Design review of a nanobody against shikimate kinase

The target is shikimate kinase from a Rhizobiaceae bacterium, an enzyme of the pathway that leads to aromatic amino acids.

Target sequence: MTTSDTTVTGAAAQLRELLGSRVIVFVGLMGAGKTAIGRRVATVTGLPFADSDQEIEKASRMSVAELFDAYGETEFRSLEQRVISRLLQERPGVISTGGGAFMNGDTRAAILEAGVSVWLKADIDTLMTRVMKKQTRPLLKTGNPREIMENLMKARYPVYATANVTVNTRDDRREVIADEVMAALVAHLSEKNA

Starting nanobody sequence: QVQLVESGGGLVQAGGSLRLSCAASGFDFSVWRMEWYRQAPGKEREGVAFITSSGHGTRYADSVKGRFTISRDNAKNTVYLQMNSLKPEDTAVYYCNVKLLWFYDDYVGYWGQGTQVTVSA

Predicted starting complex, target first:
Amino acid sequence: MTTSDTTVTGAAAQLRELLGSRVIVFVGLMGAGKTAIGRRVATVTGLPFADSDQEIEKASRMSVAELFDAYGETEFRSLEQRVISRLLQERPGVISTGGGAFMNGDTRAAILEAGVSVWLKADIDTLMTRVMKKQTRPLLKTGNPREIMENLMKARYPVYATANVTVNTRDDRREVIADEVMAALVAHLSEKNA
Amino acid sequence: QVQLVESGGGLVQAGGSLRLSCAASGFDFSVWRMEWYRQAPGKEREGVAFITSSGHGTRYADSVKGRFTISRDNAKNTVYLQMNSLKPEDTAVYYCNVKLLWFYDDYVGYWGQGTQVTVSA
Repeated sequence: MTTSDTTVTGAAAQLRELLGSRVIVFVGLMGAGKTAIGRRVATVTGLPFADSDQEIEKASRMSVAELFDAYGETEFRSLEQRVISRLLQERPGVISTGGGAFMNGDTRAAILEAGVSVWLKADIDTLMTRVMKKQTRPLLKTGNPREIMENLMKARYPVYATANVTVNTRDDRREVIADEVMAALVAHLSEKNA
Repeated sequence: QVQLVESGGGLVQAGGSLRLSCAASGFDFSVWRMEWYRQAPGKEREGVAFITSSGHGTRYADSVKGRFTISRDNAKNTVYLQMNSLKPEDTAVYYCNVKLLWFYDDYVGYWGQGTQVTVSA
């Protein structure tokens, strides 16, 4: 029996103890809820939270779109890798990453070495619903958004699948999904520490 | 449907010039950087030049600096590569490329079919 809301020995305390000095790292497509779920997990566990894209924008004083236009994908991914490497040194903690971060081999290797990665896997309907609510309106005028999402899923899901833990997200409360993430992390870390 | 169609390739003598064009459709061309790449037989695809969305920022691979000029016409949804002082080592299939920001930092890359440039000695 555990009580995570009112005692030191709750489920969140169990995760913190098993986690050690590692960083929980959320990966997956934008729209999967990485920042929302990651922030909830960080709150419940008392861990610091960072969003890698916000940290990139803070460090550069440029938006991601401005960085990409001015410098291109290669330089953006290099900056992203350096920012994520810095965040991984701020242990323990929770990081949400941009959808493309885990695709970079050096970034992925650093995440897998220093962190415990969580893929928030969503089906296309969930992703599309959330994308349509966000300020992604420039892309809504570009081609077929659903087809673009399908192509991203085909290209990226095999790589995201190499994350330590996979949690299926859906149209449910973030508290429910966060609880599932913590349970999956506890299960994963108990297996490795046994 | 995003489409990139390259044209203007061909056979040219060393020292000659060619102008490549890439006609773009299916996206808002004016807000995205455009890039030219090339791939010689047996080699990996390499970047040649890029141009920012406004057209004011350009960058070139060292091997083509001073000889190639990238430009764009946002009214015609077209990016160009003017290639002067061509050398046999410029022989390759030339591709244009765009990476569209789908979400905050999620990019989807699109390639044209390419146009062959052959430079004879």

The site is mostly helical, with several loops running through it. It presents acidic residues such as Asp53, Asp69 and Glu73, hydrophobic ones such as Met30, Phe68 and Leu139, a run of glycines from Gly98 to Gly100, and the basic Arg77, Arg137 and Arg156. The nanobody meets it mainly through CDR3, with CDR1 and CDR2 gathered around target Asp69. Numbering is sequential along each chain and follows no antibody scheme.

All structures and binding changes here come from computer predictions, with nothing measured. Each mutant is made from, and compared with, the best design so far, called the incumbent.

The first mutant makes two CDR3 edits, Trp102 to Ile and Asp105 to Ser. Trp102 lies against a hydrophobic target patch that includes Leu139, Ile148 and Leu152, while Asp105 hydrogen-bonds to the target's Gly99 backbone and sits near its Asp53 and Glu80. Computed binding goes up, and both edits are kept. Ile102 touches target Met30 and Leu139, Ser105 hydrogen-bonds to target Asp53, and binder Tyr107 gains a hydrogen bond to target Glu73. Relief of charge repulsion is a plausible reason, though neither edit is tested alone.

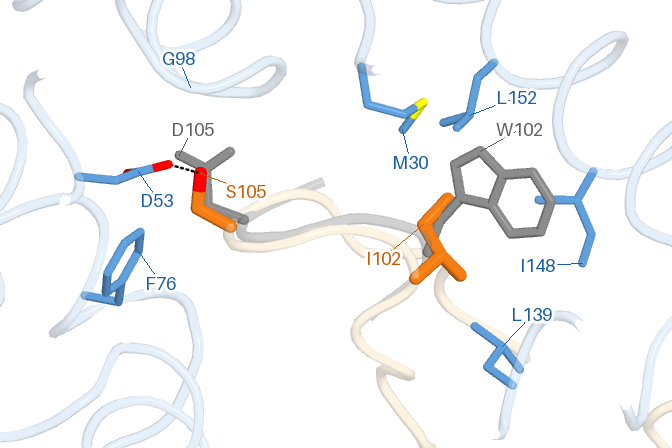
Trp102 to Ile and Asp105 to Ser, with old side chains gray, new ones orange, and target residues including Met30, Asp53 and Leu139 blue. These views use one predicted model apiece and draw its polar contacts as dashes; the text goes by what most predictions agree on, which may be fewer bonds.

The next mutant pairs Thr52 to Ala in CDR2 with Leu101 to Phe in CDR3. Thr52 rests on target Asp69, and Leu101 on target Val64, Ala65 and Phe68. Computed binding goes down, so the incumbent stays. Ala52 still touches Asp69, but Phe101 finds no lasting contact. The ring may fit poorly where leucine sat, although the two edits cannot be separated.

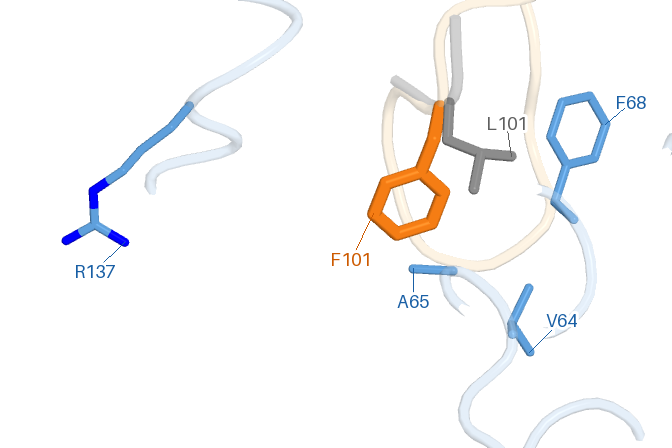
Leu101 to Phe, with target Val64, Ala65, Phe68 and Arg137.

Lys99 to Arg changes a CDR3 residue that lies against target Glu73. Computed binding holds about level, and the edit is dropped. Arg99 forms a salt bridge with Glu73 and reaches target Phe68, while binder Tyr107 picks up target Arg77. These added contacts do not explain the flat result.

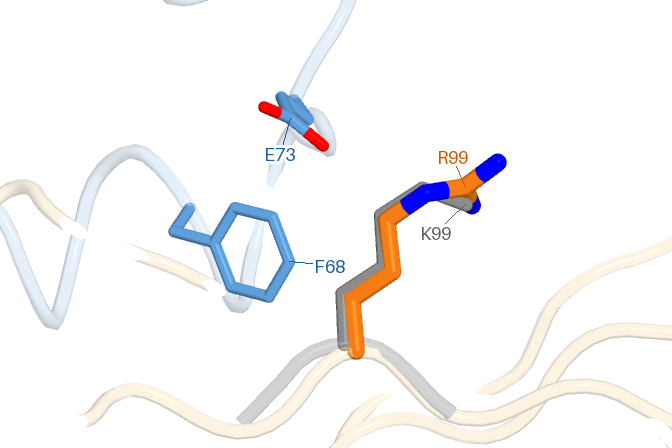
Lys99 to Arg beside target Phe68 and Glu73.

Tyr104 to Arg replaces a CDR3 ring that touches target Asp53 and Val64 and hydrogen-bonds to target Glu57. This sends computed binding up, and the mutant becomes the incumbent. Arg104 makes salt bridges with target Asp51 and Asp53, and the backbone of binder Ser105 gains a hydrogen bond to that same Asp53. A positive side chain probably suits this acidic cluster better than a neutral one.

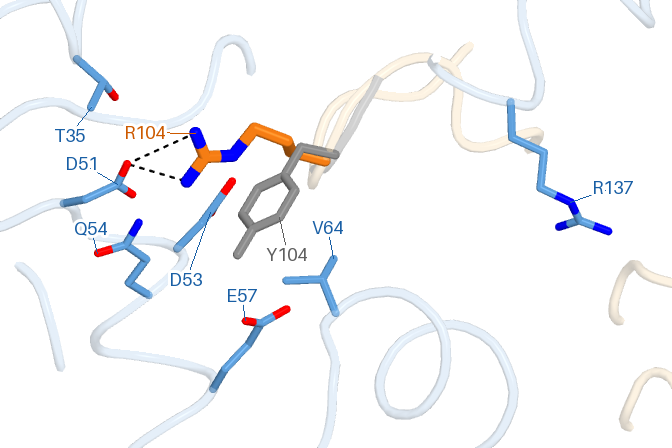
Tyr104 to Arg among target Asp51, Asp53, Glu57 and Val64.

Phe103 to Asp alters the neighboring CDR3 residue, which contacts target Met30 and Lys134. There is no real change in computed binding, and Phe103 stays. Asp103 keeps the Met30 contact and forms a salt bridge with target Arg137. Binder Ile102 gains a backbone hydrogen bond with target Leu139, while binder Ser105 reaches target Val64 but loses its backbone bond to target Asp53. The gains and losses may cancel.

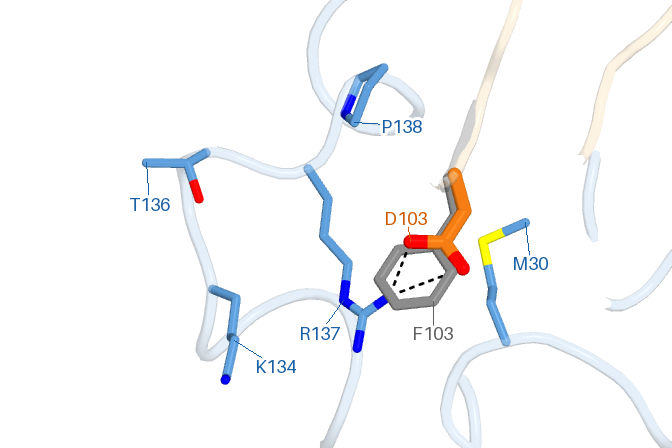
Phe103 to Asp, with target Met30, Lys134 and Arg137.

Phe103 to Ala removes the same ring from target Met30 and Lys134 without adding charge. Computed binding stays about where it was, and the incumbent stands. Ala103 still touches Met30, and the backbone bond from binder Ser105 to target Asp53 is again lost. The aromatic ring appears to be dispensable.

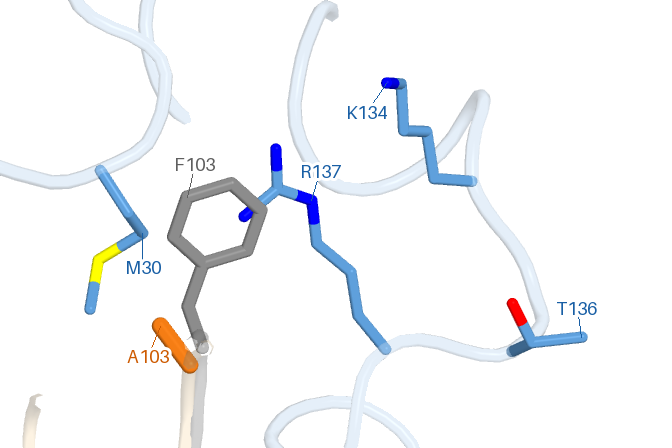
Phe103 to Ala near target Met30, Lys134, Thr136 and Arg137.

Another mutant combines Ser53 to Asp in CDR2 with Asp106 to Asn in CDR3. Binder Ser53 hydrogen-bonds to target Asp69 through both side chain and backbone, and Asp106 lies on target Gly99 while forming a salt bridge with target Arg156. Computed binding goes down sharply, and both edits are discarded. The mutant cannot be placed reliably on the target. Putting an acid beside Asp69 and removing the charge that faces Arg156 could each be responsible.

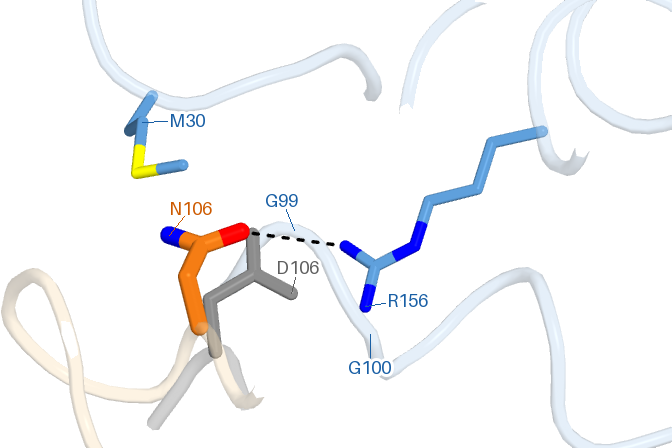
Asp106 to Asn, with target Met30, Gly99, Gly100 and Arg156.

Leu101 to Ala shortens the CDR3 side chain that rests on target Val64, Ala65 and Phe68. Computed binding goes up, making this the new incumbent. Ala101 only grazes target Leu139. Binder Ser105 gains contact with Val64, but several others disappear, including those of binder Ile102 with Leu139 and binder Tyr107 with target Glu73. The contacts do not account for the gain; perhaps a small residue lets the loop settle more easily.

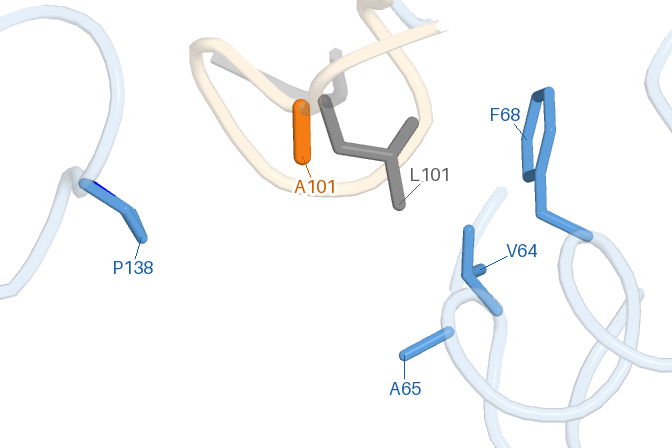
Leu101 to Ala beside target Val64, Ala65, Phe68 and Pro138.

Leu100 to Val edits a CDR3 residue with no consistent target contact. The edit leaves computed binding essentially unchanged and is not kept. Val100 touches target Leu139, a contact that seems to add little.

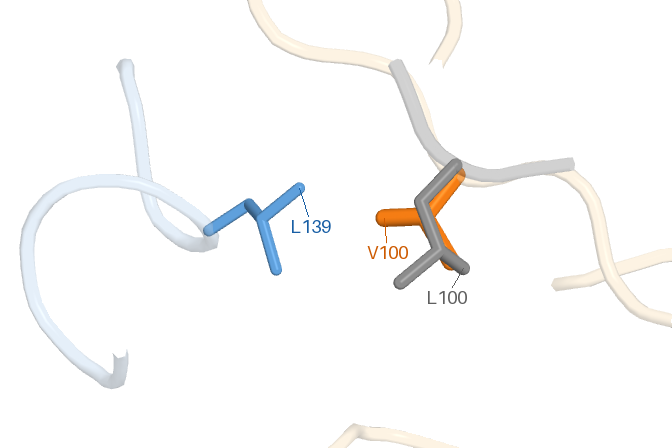
Leu100 to Val next to target Leu139.

Thr52 to His and Ser105 to Gly come together in the next mutant. Thr52 touches target Asp69. Ser105 sits against the target's Val64 and Phe76, hydrogen-bonding to its Asp53 through the hydroxyl and its Arg77 through the backbone. Computed binding goes far down, and the incumbent remains. No dependable bound arrangement emerges. Glycine would lose the hydroxyl and loosen the loop, but the bulkier histidine may also contribute.

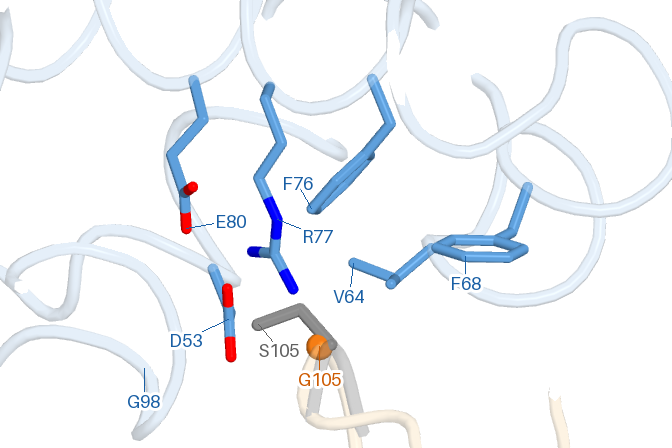
Ser105 to Gly among target Asp53, Val64, Phe76 and Arg77.

Ser105 to Leu changes only the serine held among target Asp53, Val64, Phe76 and Arg77. Here computed binding goes down steeply, and serine is retained. The predicted placement is too uncertain to read contacts from. Leucine cannot replace the hydroxyl's hydrogen bond and is probably too large for this partly polar pocket.

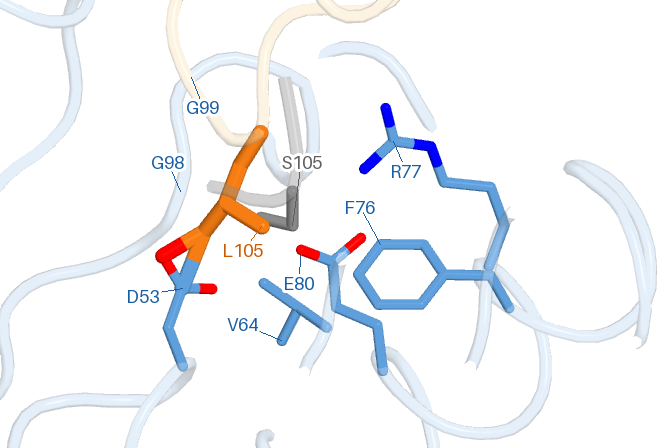
Ser105 to Leu, with target Asp53, Phe76, Arg77 and Glu80.

Ser53 to Ala and Ser105 to Thr edit the binder serines that hydrogen-bond to target Asp69 and Asp53, respectively. Computed binding goes down by a wide margin, and neither edit is kept. Ala53 retains only the backbone bond to Asp69. Thr105 preserves the serine's contacts, and binder Asp106 even gains hydrogen bonds to the target backbone at Gly99 and Gly100. The lost CDR2 hydroxyl or crowding by threonine's methyl could matter, but the contacts do not explain so large a fall.

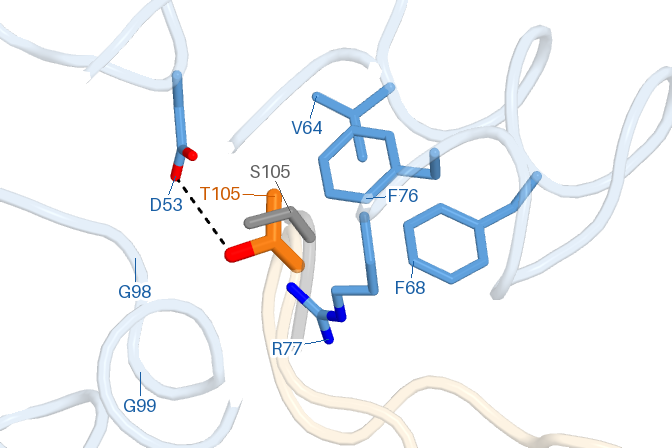
Ser105 to Thr amid target Asp53, Val64, Phe76 and Arg77.

Ser105 to Ile is then paired with Tyr110 to Gly, both in CDR3. Ser105 occupies its pocket by target Asp53 and Phe76, whereas Tyr110 just brushes target Ile148. The pair takes computed binding a long way down and is set aside. The prediction settles on no trustworthy complex. A branched hydrophobic residue likely fits the serine's pocket poorly, though glycine at 110 could also unsettle the loop.

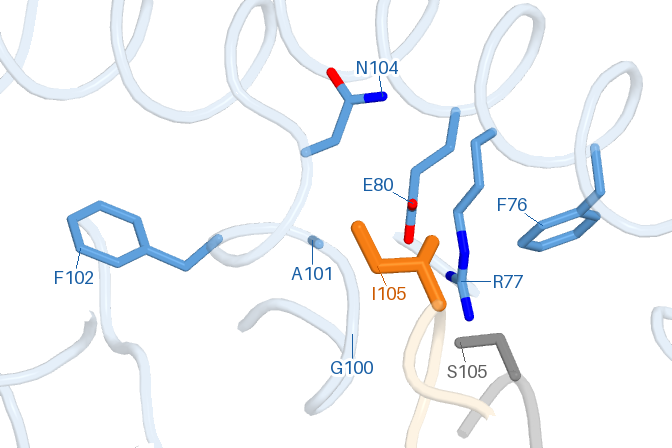
Ser105 to Ile, laid onto the incumbent's pose, with target Phe76, Arg77 and Glu80.

Phe103 to Asp is tried on the incumbent that now carries Ala101, where the ring touches target Met30. Computed binding goes up, and the edit is carried forward. Asp103 keeps Met30 and forms a salt bridge with target Arg137. Binder Ala101 gains a backbone-to-backbone hydrogen bond with target Leu139, and binder Ile102 trades target Leu140 for Leu139. Only Leu101 to Ala distinguishes this mutant from the earlier, neutral attempt, so the value of the aspartate seems to depend on the surrounding loop.

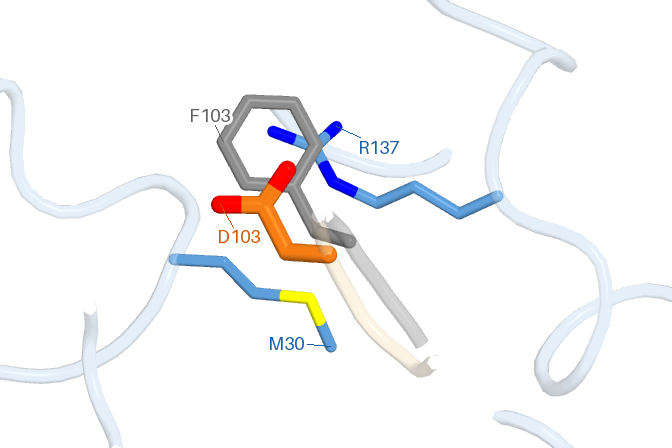
Phe103 to Asp beside target Met30 and Arg137.

Lys99 to Tyr puts an aromatic ring in place of the binder lysine lying on target Glu73. Computed binding hardly moves, so lysine stays. Tyr99 touches the same glutamate, and Arg33 in CDR1 gains a hydrogen bond to the backbone of target Tyr71. With lysine, arginine and tyrosine faring alike, positive charge looks unnecessary here.

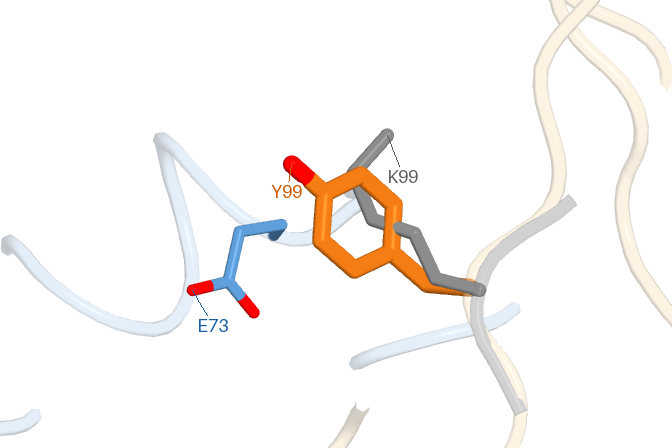
Lys99 to Tyr next to target Glu73.

Thr52 to Asp adds a charge to the CDR2 position that touches target Asp69. Computed binding is about the same, and threonine remains. Asp52 keeps the contact despite bringing like charges together. Solvent may screen the repulsion, but the contacts alone do not explain the tolerance.

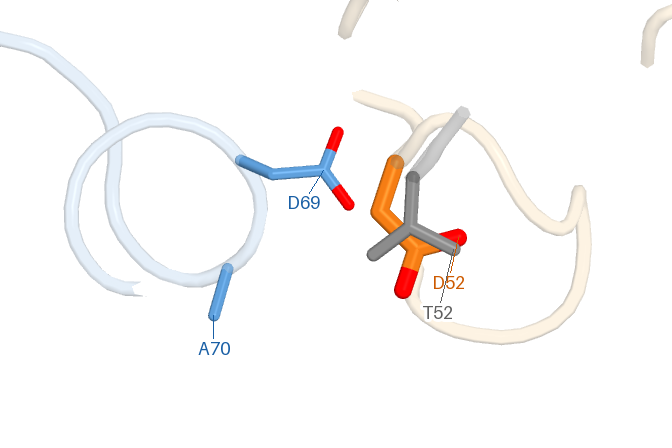
Thr52 to Asp near target Asp69 and Ala70.

Asp106 to Trp replaces the CDR3 acid that lies on target Gly99 and pairs with target Arg156. Computed binding goes down heavily, and the edit is rejected. Trp106 spreads over target Leu29, Gly99, Gly100, Arg156 and Tyr160, but the salt bridge is gone, as is a hydrogen bond from binder Arg33 to the backbone of target Ala70. Broader packing apparently cannot make up for the charge pair.

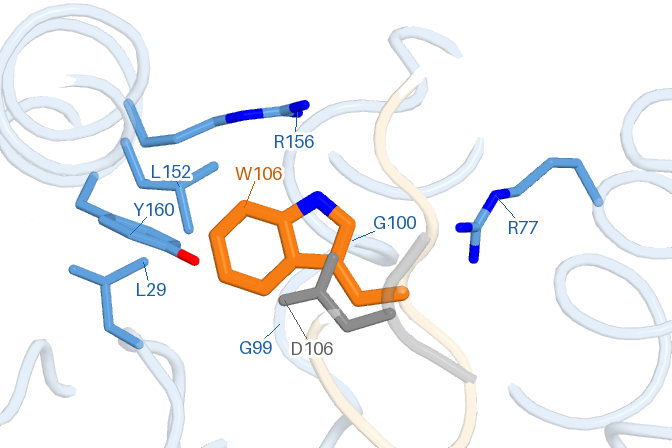
Asp106 to Trp among target Leu29, Gly99, Arg156 and Tyr160.

Asp106 to Gln substitutes a neutral amide for the same acid beside target Gly99 and Arg156. Computed binding goes down, though less than with tryptophan, and aspartate stays. Gln106 touches target Met30 and Gly99 and hydrogen-bonds to Arg156. Binder Ala101 loses its backbone bond with target Leu139, and binder Ser105 its contact with target Val64. A neutral hydrogen bond is probably a poor substitute for the salt bridge.

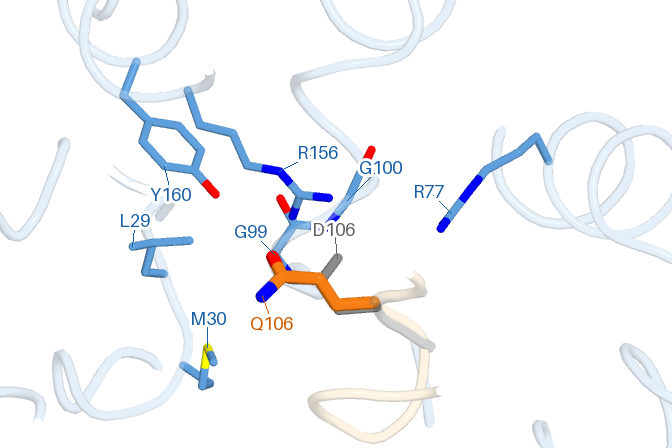
Asp106 to Gln, with target Met30, Gly99 and Arg156.

The best design overall carries Leu101 to Ala, Trp102 to Ile, Phe103 to Asp, Tyr104 to Arg and Asp105 to Ser. Its computed binding is far above that of the starting nanobody, and its interface is predicted with confidence.

Final sequence: QVQLVESGGGLVQAGGSLRLSCAASGFDFSVWRMEWYRQAPGKEREGVAFITSSGHGTRYADSVKGRFTISRDNAKNTVYLQMNSLKPEDTAVYYCNVKLAIDRSDYVGYWGQGTQVTVSA

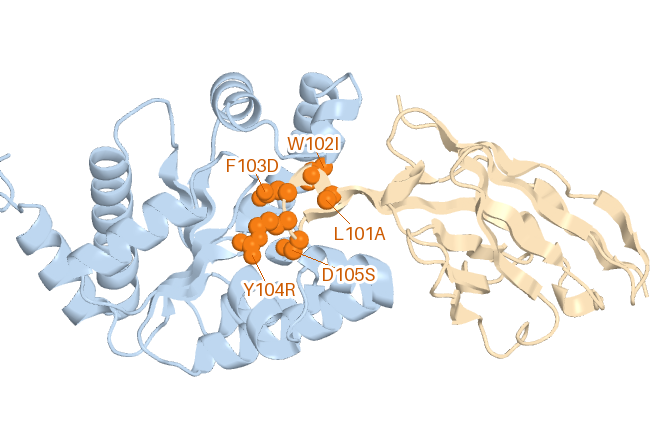
The whole final complex, with the target pale blue, the binder pale orange, and side chains that differ from the start as orange spheres.

The predictions favor a CDR3 whose charges complement the site. Binder Arg104 faces the target's acidic cluster, pairing with Asp51 and Glu57 in the final complex, while binder Asp106 pairs with target Arg156. Binder Asp103 pairs with target Arg137, although it helps only once position 101 is alanine. Position 105 favors a small, neutral serine that hydrogen-bonds to target Asp53. Binder Ile102 supplies hydrophobic contact with target Met30, Leu139 and Leu152, and outside CDR3, binder Arg33 and Ser53 hold target Asp69 through hydrogen bonds.

Single edits at binder positions 52, 99 and 100 make little predicted difference, so these appear to allow some freedom. The predictions argue against bulk at 101, against removing the acid at 106, and against replacing Ser105, where leucine is the only replacement tested alone. Binder Ser53 is also best left in place, with the caution that both mutants altering it carry a second edit.